# Side chains at the interface of a minibinder and acylphosphatase

The target was a bacterial acylphosphatase.

Target sequence: MATRLIIHGRVQGVFYRDWTVRTAGGLALSGWVRNLSDGTVEAHLEGEADKVRSLIERMHEGPPRAEVSRIEESEAAPEGLSTFERR

Starting minibinder sequence: HNKSKKELKKELKKKFKKIIKTAEKLEDKKILKRIKKDLKDVYENGIKKSWDALYAYLDDALDSKKDKIKEKIADLLDQAYLTDKKIKAQ

In silico complex, binder last:
Amino acid sequence: MATRLIIHGRVQGVFYRDWTVRTAGGLALSGWVRNLSDGTVEAHLEGEADKVRSLIERMHEGPPRAEVSRIEESEAAPEGLSTFERR
Amino acid sequence: HNKSKKELKKELKKKFKKIIKTAEKLEDKKILKRIKKDLKDVYENGIKKSWDALYAYLDDALDSKKDKIKEKIADLLDQAYLTDKKIKAQ
Repeated sequence: MATRLIIHGRVQGVFYRDWTVRTAGGLALSGWVRNLSDGTVEAHLEGEADKVRSLIERMHEGPPRAEVSRIEESEAAPEGLSTFERR
Repeated sequence: HNKSKKELKKELKKKFKKIIKTAEKLEDKKILKRIKKDLKDVYENGIKKSWDALYAYLDDALDSKKDKIKEKIADLLDQAYLTDKKIKAQ
């Protein structure tokens, strides 16, 4: 089981992806994060459930210049990832 | 028991020096020149637009293989931004 996120708000051009990679790495999570052309950020999270919840809680704040308005969550198929990458 | 404006400005200058030293590891004269210019502008003017321009430039320009250096620059920029915000709040 993996978690897919769509993050809305002022989340591009504020180092949200770099912040996510750092924070996920500190929680030993795997996955990826990328910018979408509609101005949102998409993330894919794999790892321990309590660590995934912890990351999502922190993602509502993000880096200091981000302004997160909403995070959509959905289930996703595991990709078997061992790193957390900015894409 | 908050730090004075003078102390915060001293911290900001130290953070800027760290950002520049870290950016030198990119070995890219164009990026380094832009960082130095933009840091001078944010130091002198400190307006939201100046910070937005620097962040947007680096988010695009550092979308490459030097991920560890970019991560460190991003962290240092966030720290500098927060210090500048405290200065402006006084």

Every structure and outcome described here was computed, not measured in an assay.

## Helices 3 and 4 opposite target F15 and R22

The first variant combined Y to E at position 55, K to D at position 70 and D to Q at position 75. The predicted call was reduced binding. On binder helix 3, Y55 had rested against target V14, F15 and R65. On helix 4, K70 had formed a salt bridge with target D18, and D75 had touched target R22. The variant could not be placed reliably, so the loss of an aromatic ring and a charge pair was only a possible explanation. The starting sequence remained the working design.

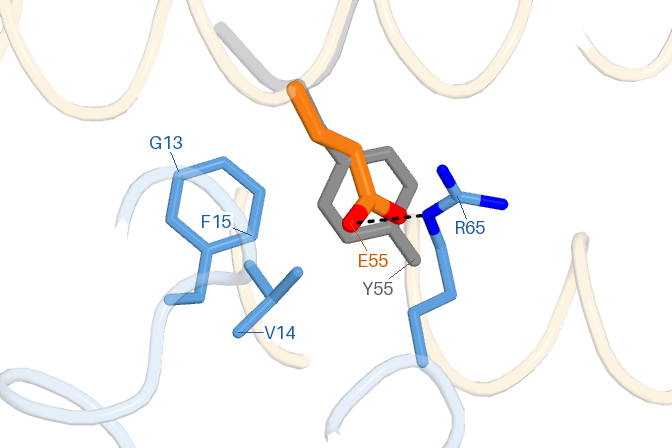
Y to E at position 55, with the old side chain in gray, the new one in orange and target G13, V14, F15 and R65 in blue. In every panel, a dashed line is a polar contact in that particular model; the discussion ignores those that don't recur across predictions.

With D to N at position 75, predicted binding was judged about equal to that of the working design. The neutral amide made no lasting contact, and target R22 also lost its hydrogen bond with binder E71 and its salt bridge with binder D78. These links apparently contributed little. The substitution was not kept.

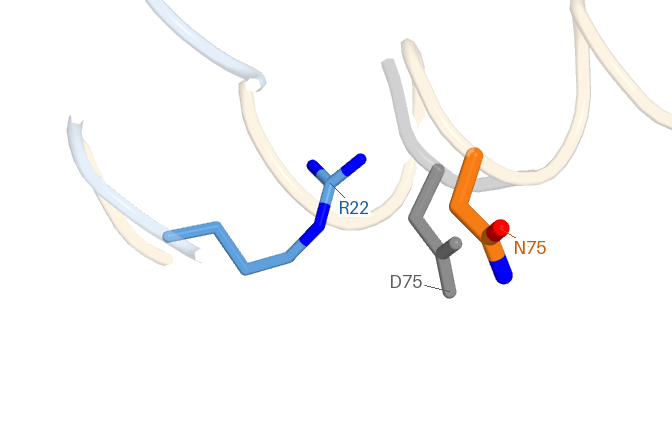
D to N at position 75, beside target R22.

Together, Y to K at position 55 and D to P at position 59 were predicted to reduce affinity sharply. Binder D59 had lain against target F15 and formed salt bridges with target R17 and R86. No dependable model of the complex emerged, but proline removes that charge and tends to break helices, while lysine lacks the flat surface of tyrosine. Both were dropped.

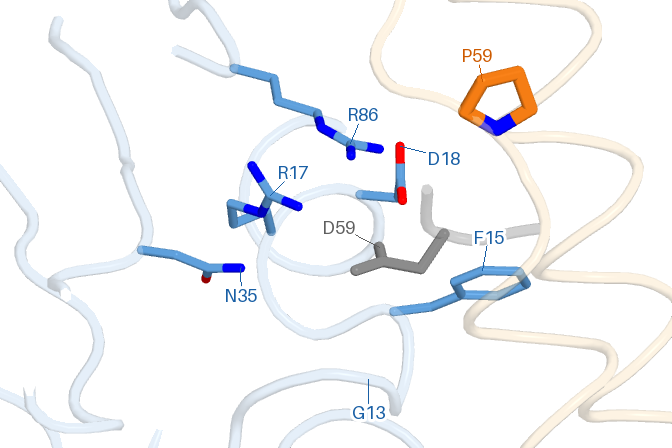
D to P at position 59, laid onto the earlier design's pose near target F15, R17 and R86.

For predicted binding, D to E at position 75 was inconsequential, and it was not retained. The longer acid still leaned on target R22. Binder D63 gained a salt bridge to target R17 and binder A74 reached target D18, while binder K70 lost its bridge to that aspartate. These shifts may have offset one another.

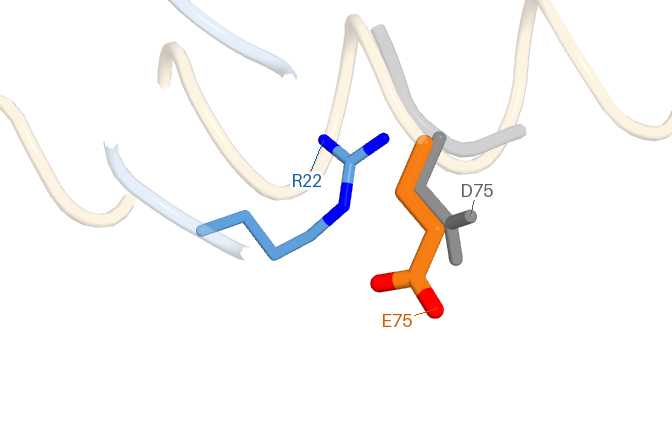
D to E at position 75, beside target R22.

The prediction for Y to L at position 55, D to K at position 63 and D to P at position 78 read as a large loss in affinity. Binder D63 had paired with target R86, and binder D78 with target R22. The new geometry was uncertain, though a positive charge facing arginine, a proline within helix 4 and the missing ring were all plausible costs. None was kept.

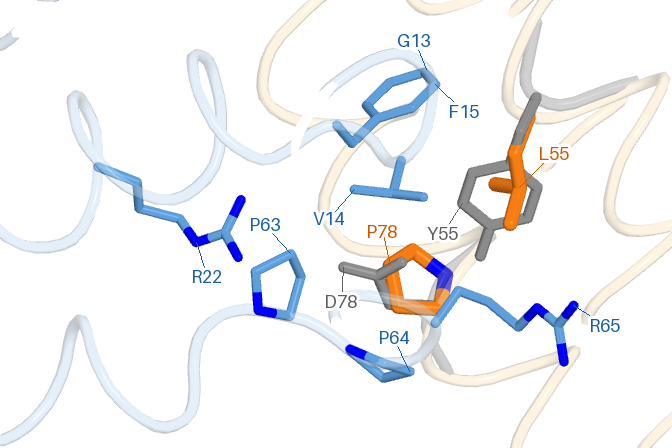
Y to L at position 55 and D to P at position 78, with target F15, R22, P64 and R65.

Modelled with the target, the variant carrying K to I at position 48, D to Y at position 52 and D to Q at position 59 appeared a far weaker binder and was discarded. Binder K48 had sat near the like charge of target R10, and binder D52 had bridged target R10 and R65. No trustworthy arrangement was found, but removing two arginine-facing acids may have outweighed any relief from repulsion.

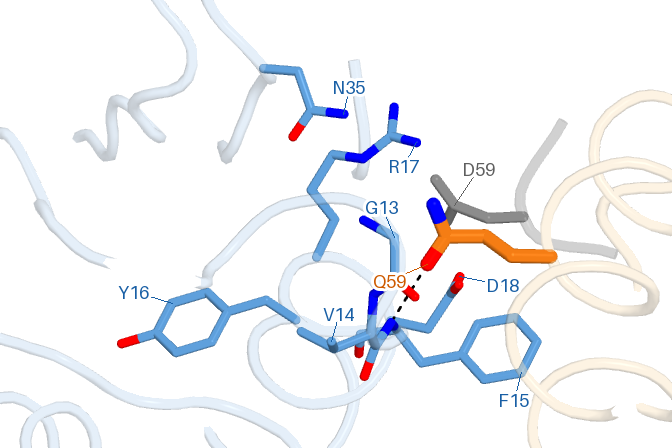
D to Q at position 59, among target G13, F15, R17 and D18.

For Y to L at position 55 with D to M at position 78, the predicted call was weaker binding. Leucine might not cover target V14, F15 and R65 as the ring had, and methionine cannot form a salt bridge with target R22. The variant's placement was too uncertain to check either idea, and the working design stayed unchanged.

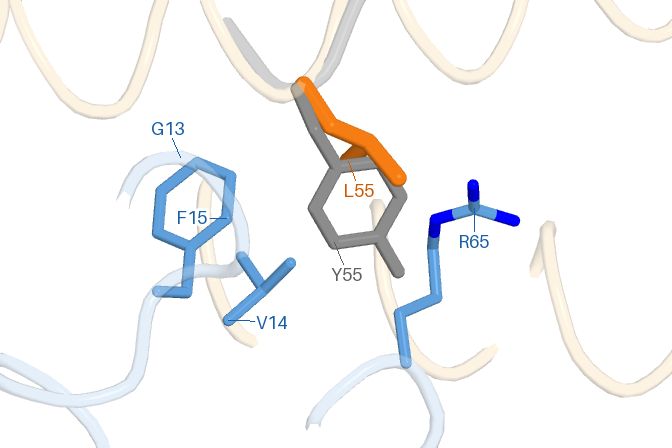
Y to L at position 55, facing target G13, V14, F15 and R65.

## Around target P64, R65 and R17

The variant with Y to W at position 81 was judged far better in predicted binding and became the working design. Like the tyrosine, this helix 4 tryptophan lay against target P64 and R65. Its larger ring probably covered the proline and the arginine side chain more fully.

Elsewhere, binder D59 gained backbone hydrogen bonds with target G13 and R17, which suggested a subtly different seating. The improvement came even though binder E71 and D78 lost their polar links to target R22 and binder D63 approached the like charge of target D18.

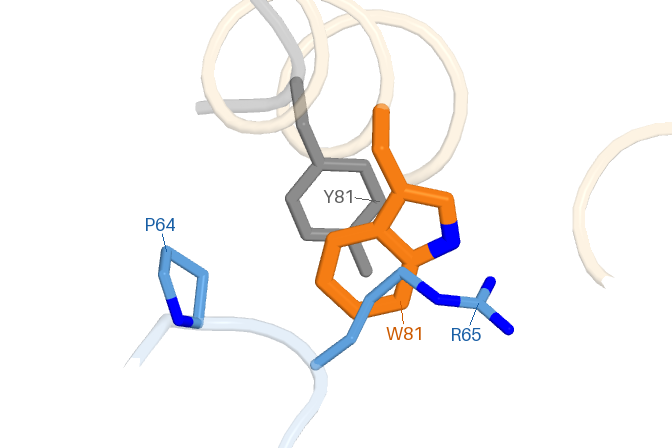
Y to W at position 81, against target P64 and R65.

Substituting D to F at position 59 and E to D at position 71 greatly reduced the computed affinity, so neither was adopted. Binder E71 had only rested on target R22, whereas binder D59 had bonded to the backbone of target G13 and paired with target R17. A phenylalanine side chain can do neither, which made it the likelier cause, although the new contacts could not be established.

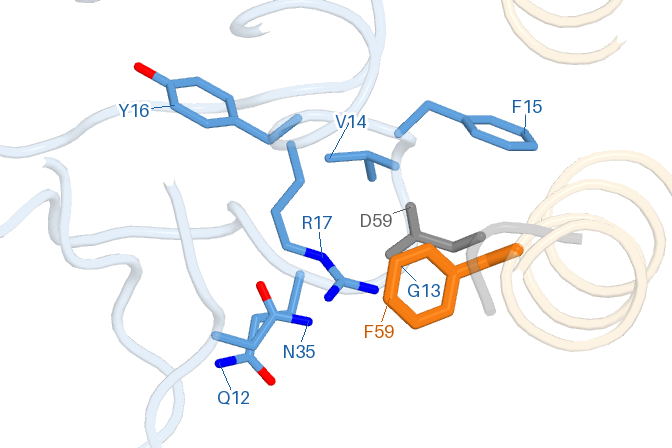
D to F at position 59, surrounded by target G13, F15, R17 and N35.

For predicted binding, the combination of S to K at position 64, D to N at position 78 and W to Y at position 81 was very harmful and was set aside. Binder loop residue 64 lost its contact with target D18, while binder N78 still met target P64. The restored tyrosine touched target R65 but no longer P64. This fitted the earlier benefit of tryptophan, though the three effects could not be separated.

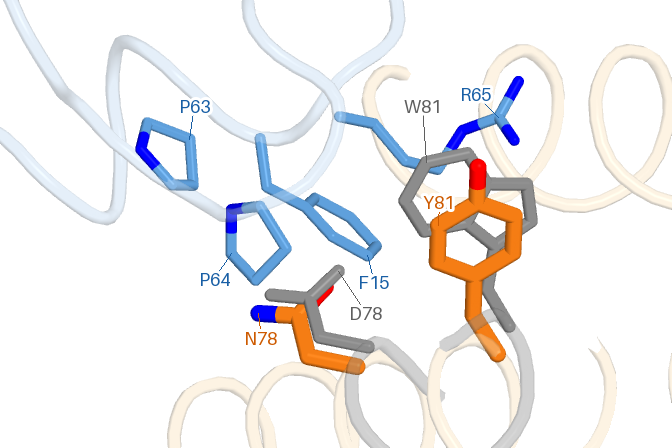
D to N at position 78 and W to Y at position 81, near target F15, P64 and R65.

The prediction for E to A at position 71, A to Q at position 74 and D to H at position 78 pointed to a gain in affinity, and all three entered the working design. Binder A71 still touched target R22. Binder Q74 kept the contact with target F15 and added hydrogen bonds to target D18 and R22, as suits an amide that both donates and accepts them. Binder H78 spanned target F15 and P64, where the aspartate had reached only the proline.

Salt bridges also appeared from binder D60 and D63 to target R86, and from binder D67 to target R22, while backbone hydrogen bonds with target R17 and R86 were lost. No single substitution could take the credit.

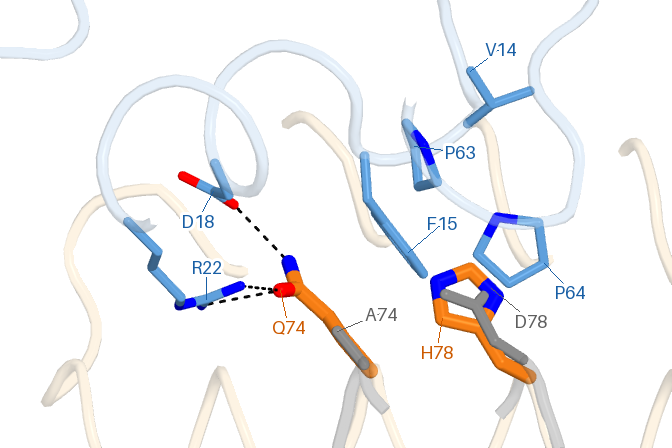
D to H at position 78 and A to Q at position 74, with target F15, D18, R22 and P64.

## The acidic face of helix 3 and the far end of helix 4

In the modelled complex, the variant with D to E at position 52 seemed a weaker binder, so aspartate stayed. It had bridged target R10 and R65, whereas glutamate held only R10. Binder D59 and D60 also lost their salt bridges to target R86, although D59 gained a hydrogen bond to the backbone of target F15. Since the charge was unchanged, side-chain length probably mattered here.

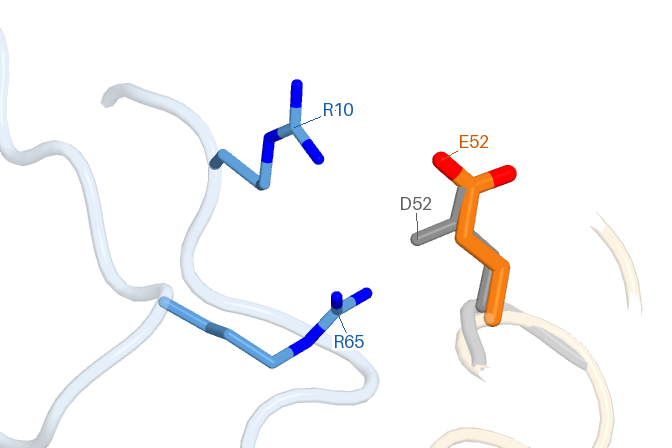
D to E at position 52, near target R10 and R65.

For S to K at position 64 with L to K at position 82, the predicted call was enhanced binding, and both joined the working design. Neither residue at binder position 64 held a steady contact. Binder K82 settled against target P64, which leucine had not consistently reached in the preceding design, perhaps using the long hydrocarbon part of its side chain. Binder D67 lost its bridge to target R22. The new packing was a plausible explanation, but neither lysine was tested alone.

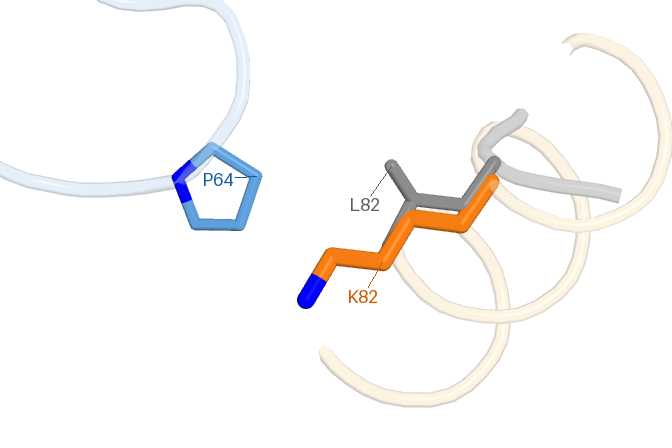
L to K at position 82, beside target P64.

The variant with D to V at position 59 was judged far worse in predicted binding and was rejected. Valine preserved the packing against target G13 and F15 and the backbone bond to target R86. It gave up the hydrogen bond to target G13 and the salt bridges to target R17 and R86. Binder D60 also lost its bridge to target R17, and binder H78 left target F15. This lone substitution suggested that the site needed the carboxylate's polar bonds as well as packing.

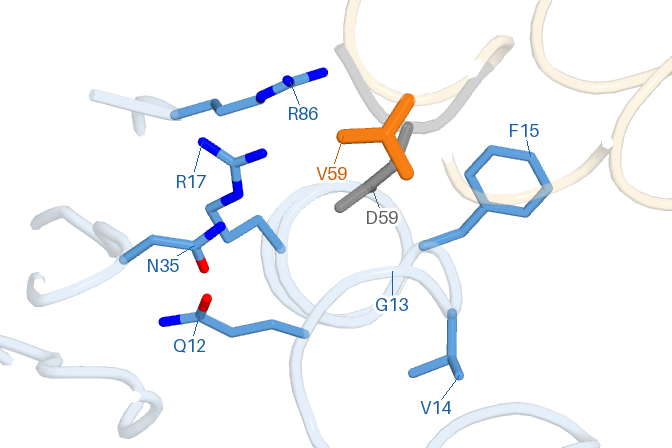
D to V at position 59, among target G13, F15, R17 and R86.

The substitutions W to Q at position 51, D to E at position 63 and A to E at position 71 together reduced the expected affinity and were not kept. Binder Q51, on helix 3, hydrogen-bonded to target R65, which tryptophan had only grazed. Binder E63 kept the bridge to target R86, and binder E71 gained one to target R22. These local contacts did not explain the decline. The cost may have arisen elsewhere, as binder Y55 left target V14 and binder D59 lost its bridge to target R86.

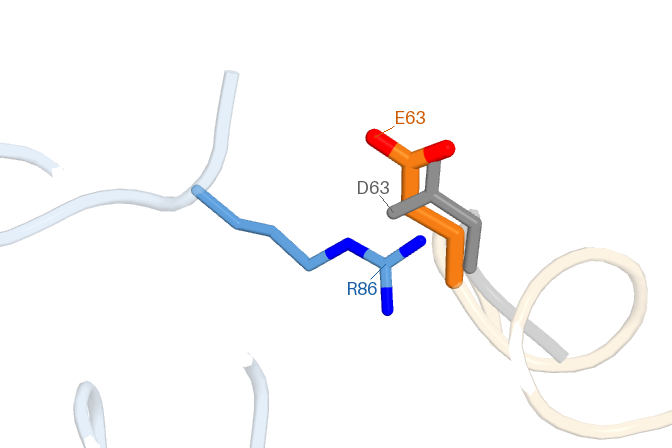
D to E at position 63, beside target R86.

For computed binding, L to M at position 58 with W to D at position 81 was harmful, and the working design stood. On helix 3, methionine met target F15 as leucine had. Binder D81 formed a salt bridge with target R65, but neither it nor binder K82 now covered target P64. Binder Y55 also lost target V14, and binder K85 came near the like charge of target R65. A charge pair was apparently a poor exchange for a broad ring.

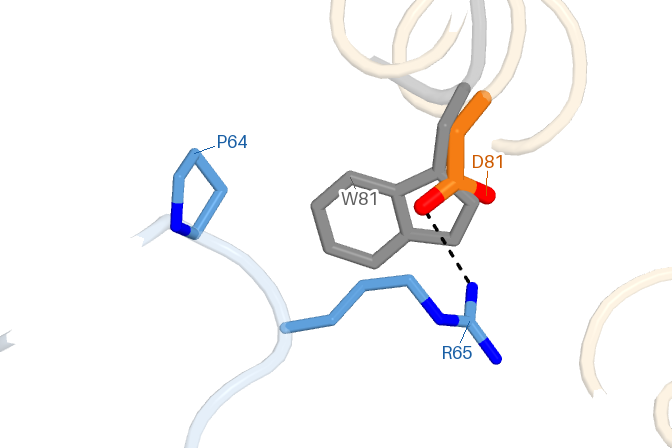
W to D at position 81, with target P64 and R65.

## The flanks of target F15

The prediction for Y to Q at position 55, D to H at position 59 and A to D at position 71 indicated a large loss in affinity, and none was carried forward. Binder A71 had merely brushed target R22, but the other substitutions removed both the ring and the carboxylate next to target F15. The model gave no reliable placement, though the result agreed with every earlier replacement of binder D59.

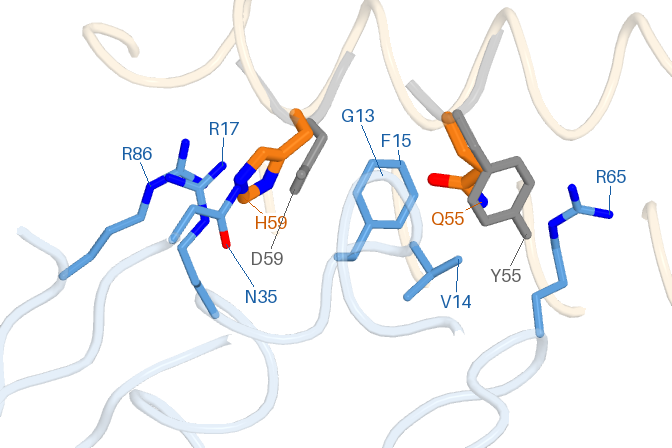
D to H at position 59 and Y to Q at position 55, laid onto the earlier design's pose near target V14, F15, R17, R65 and R86.

Modelled in complex, the variant with A to K at position 71 and Q to A at position 74 looked a weaker binder and was not adopted. Binder A74 still touched target F15 but lacked the hydrogen bonds to target D18 and R22, while binder K71 lay against that arginine. Target F15 gained contact with binder L62 and lost it with binder H78. The missing amide was a likely cause, although the lysine could have contributed.

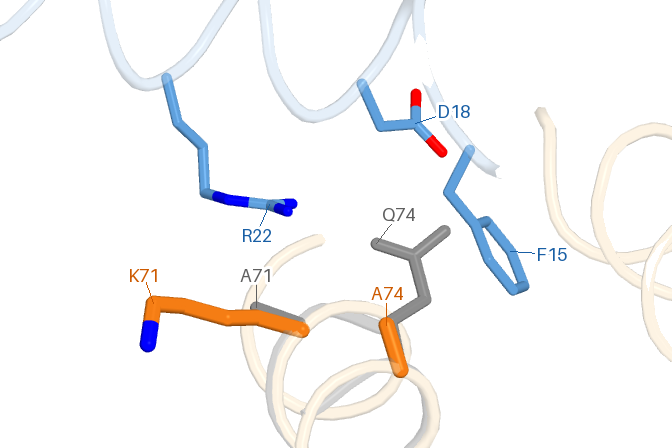
Q to A at position 74 and A to K at position 71, with target F15, D18 and R22.

## The interface as a whole

The best design carried E to A at position 71, A to Q at position 74, D to H at position 78, Y to W at position 81, S to K at position 64 and L to K at position 82. It was predicted to bind far better than the starting design, with a confidently modelled interface.

Final sequence: HNKSKKELKKELKKKFKKIIKTAEKLEDKKILKRIKKDLKDVYENGIKKSWDALYAYLDDALDKKKDKIKAKIQDLLHQAWKTDKKIKAQ

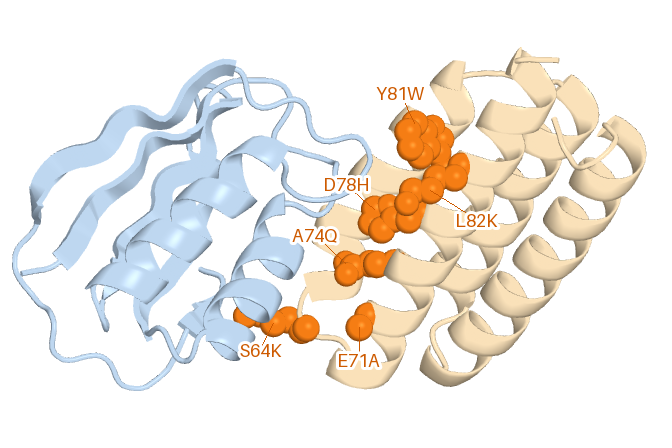
The whole final complex, with the target in pale blue, the binder in pale orange and the side chains that differ from the start as orange spheres.

The predictions favored a binder that offered acids to the target's arginines and packing surfaces to target F15 and P64. Single substitutions gave the clearest evidence: aspartate at position 59 for target G13, R17 and R86, aspartate over glutamate at position 52 for target R10 and R65, and tryptophan over tyrosine at position 81 for target P64 and R65.

Support for the rest came from contacts and combined substitutions. Binder Y55, L58, L77 and H78 surrounded target F15 with rings and aliphatic groups, and the amide of binder Q74 linked target D18 and R22. Binder K82 added packing on target P64, while binder D60, D63 and K70 supplied further salt bridges. Position 75 tolerated both conservative substitutions tried alone.

The predictions argued against replacing binder D59, lengthening D52 or shrinking W81. Variants that removed binder Y55 or put proline in a contacting helix also fared worse, always alongside other substitutions. A new salt bridge was not enough to improve predicted binding when established contacts were lost with it.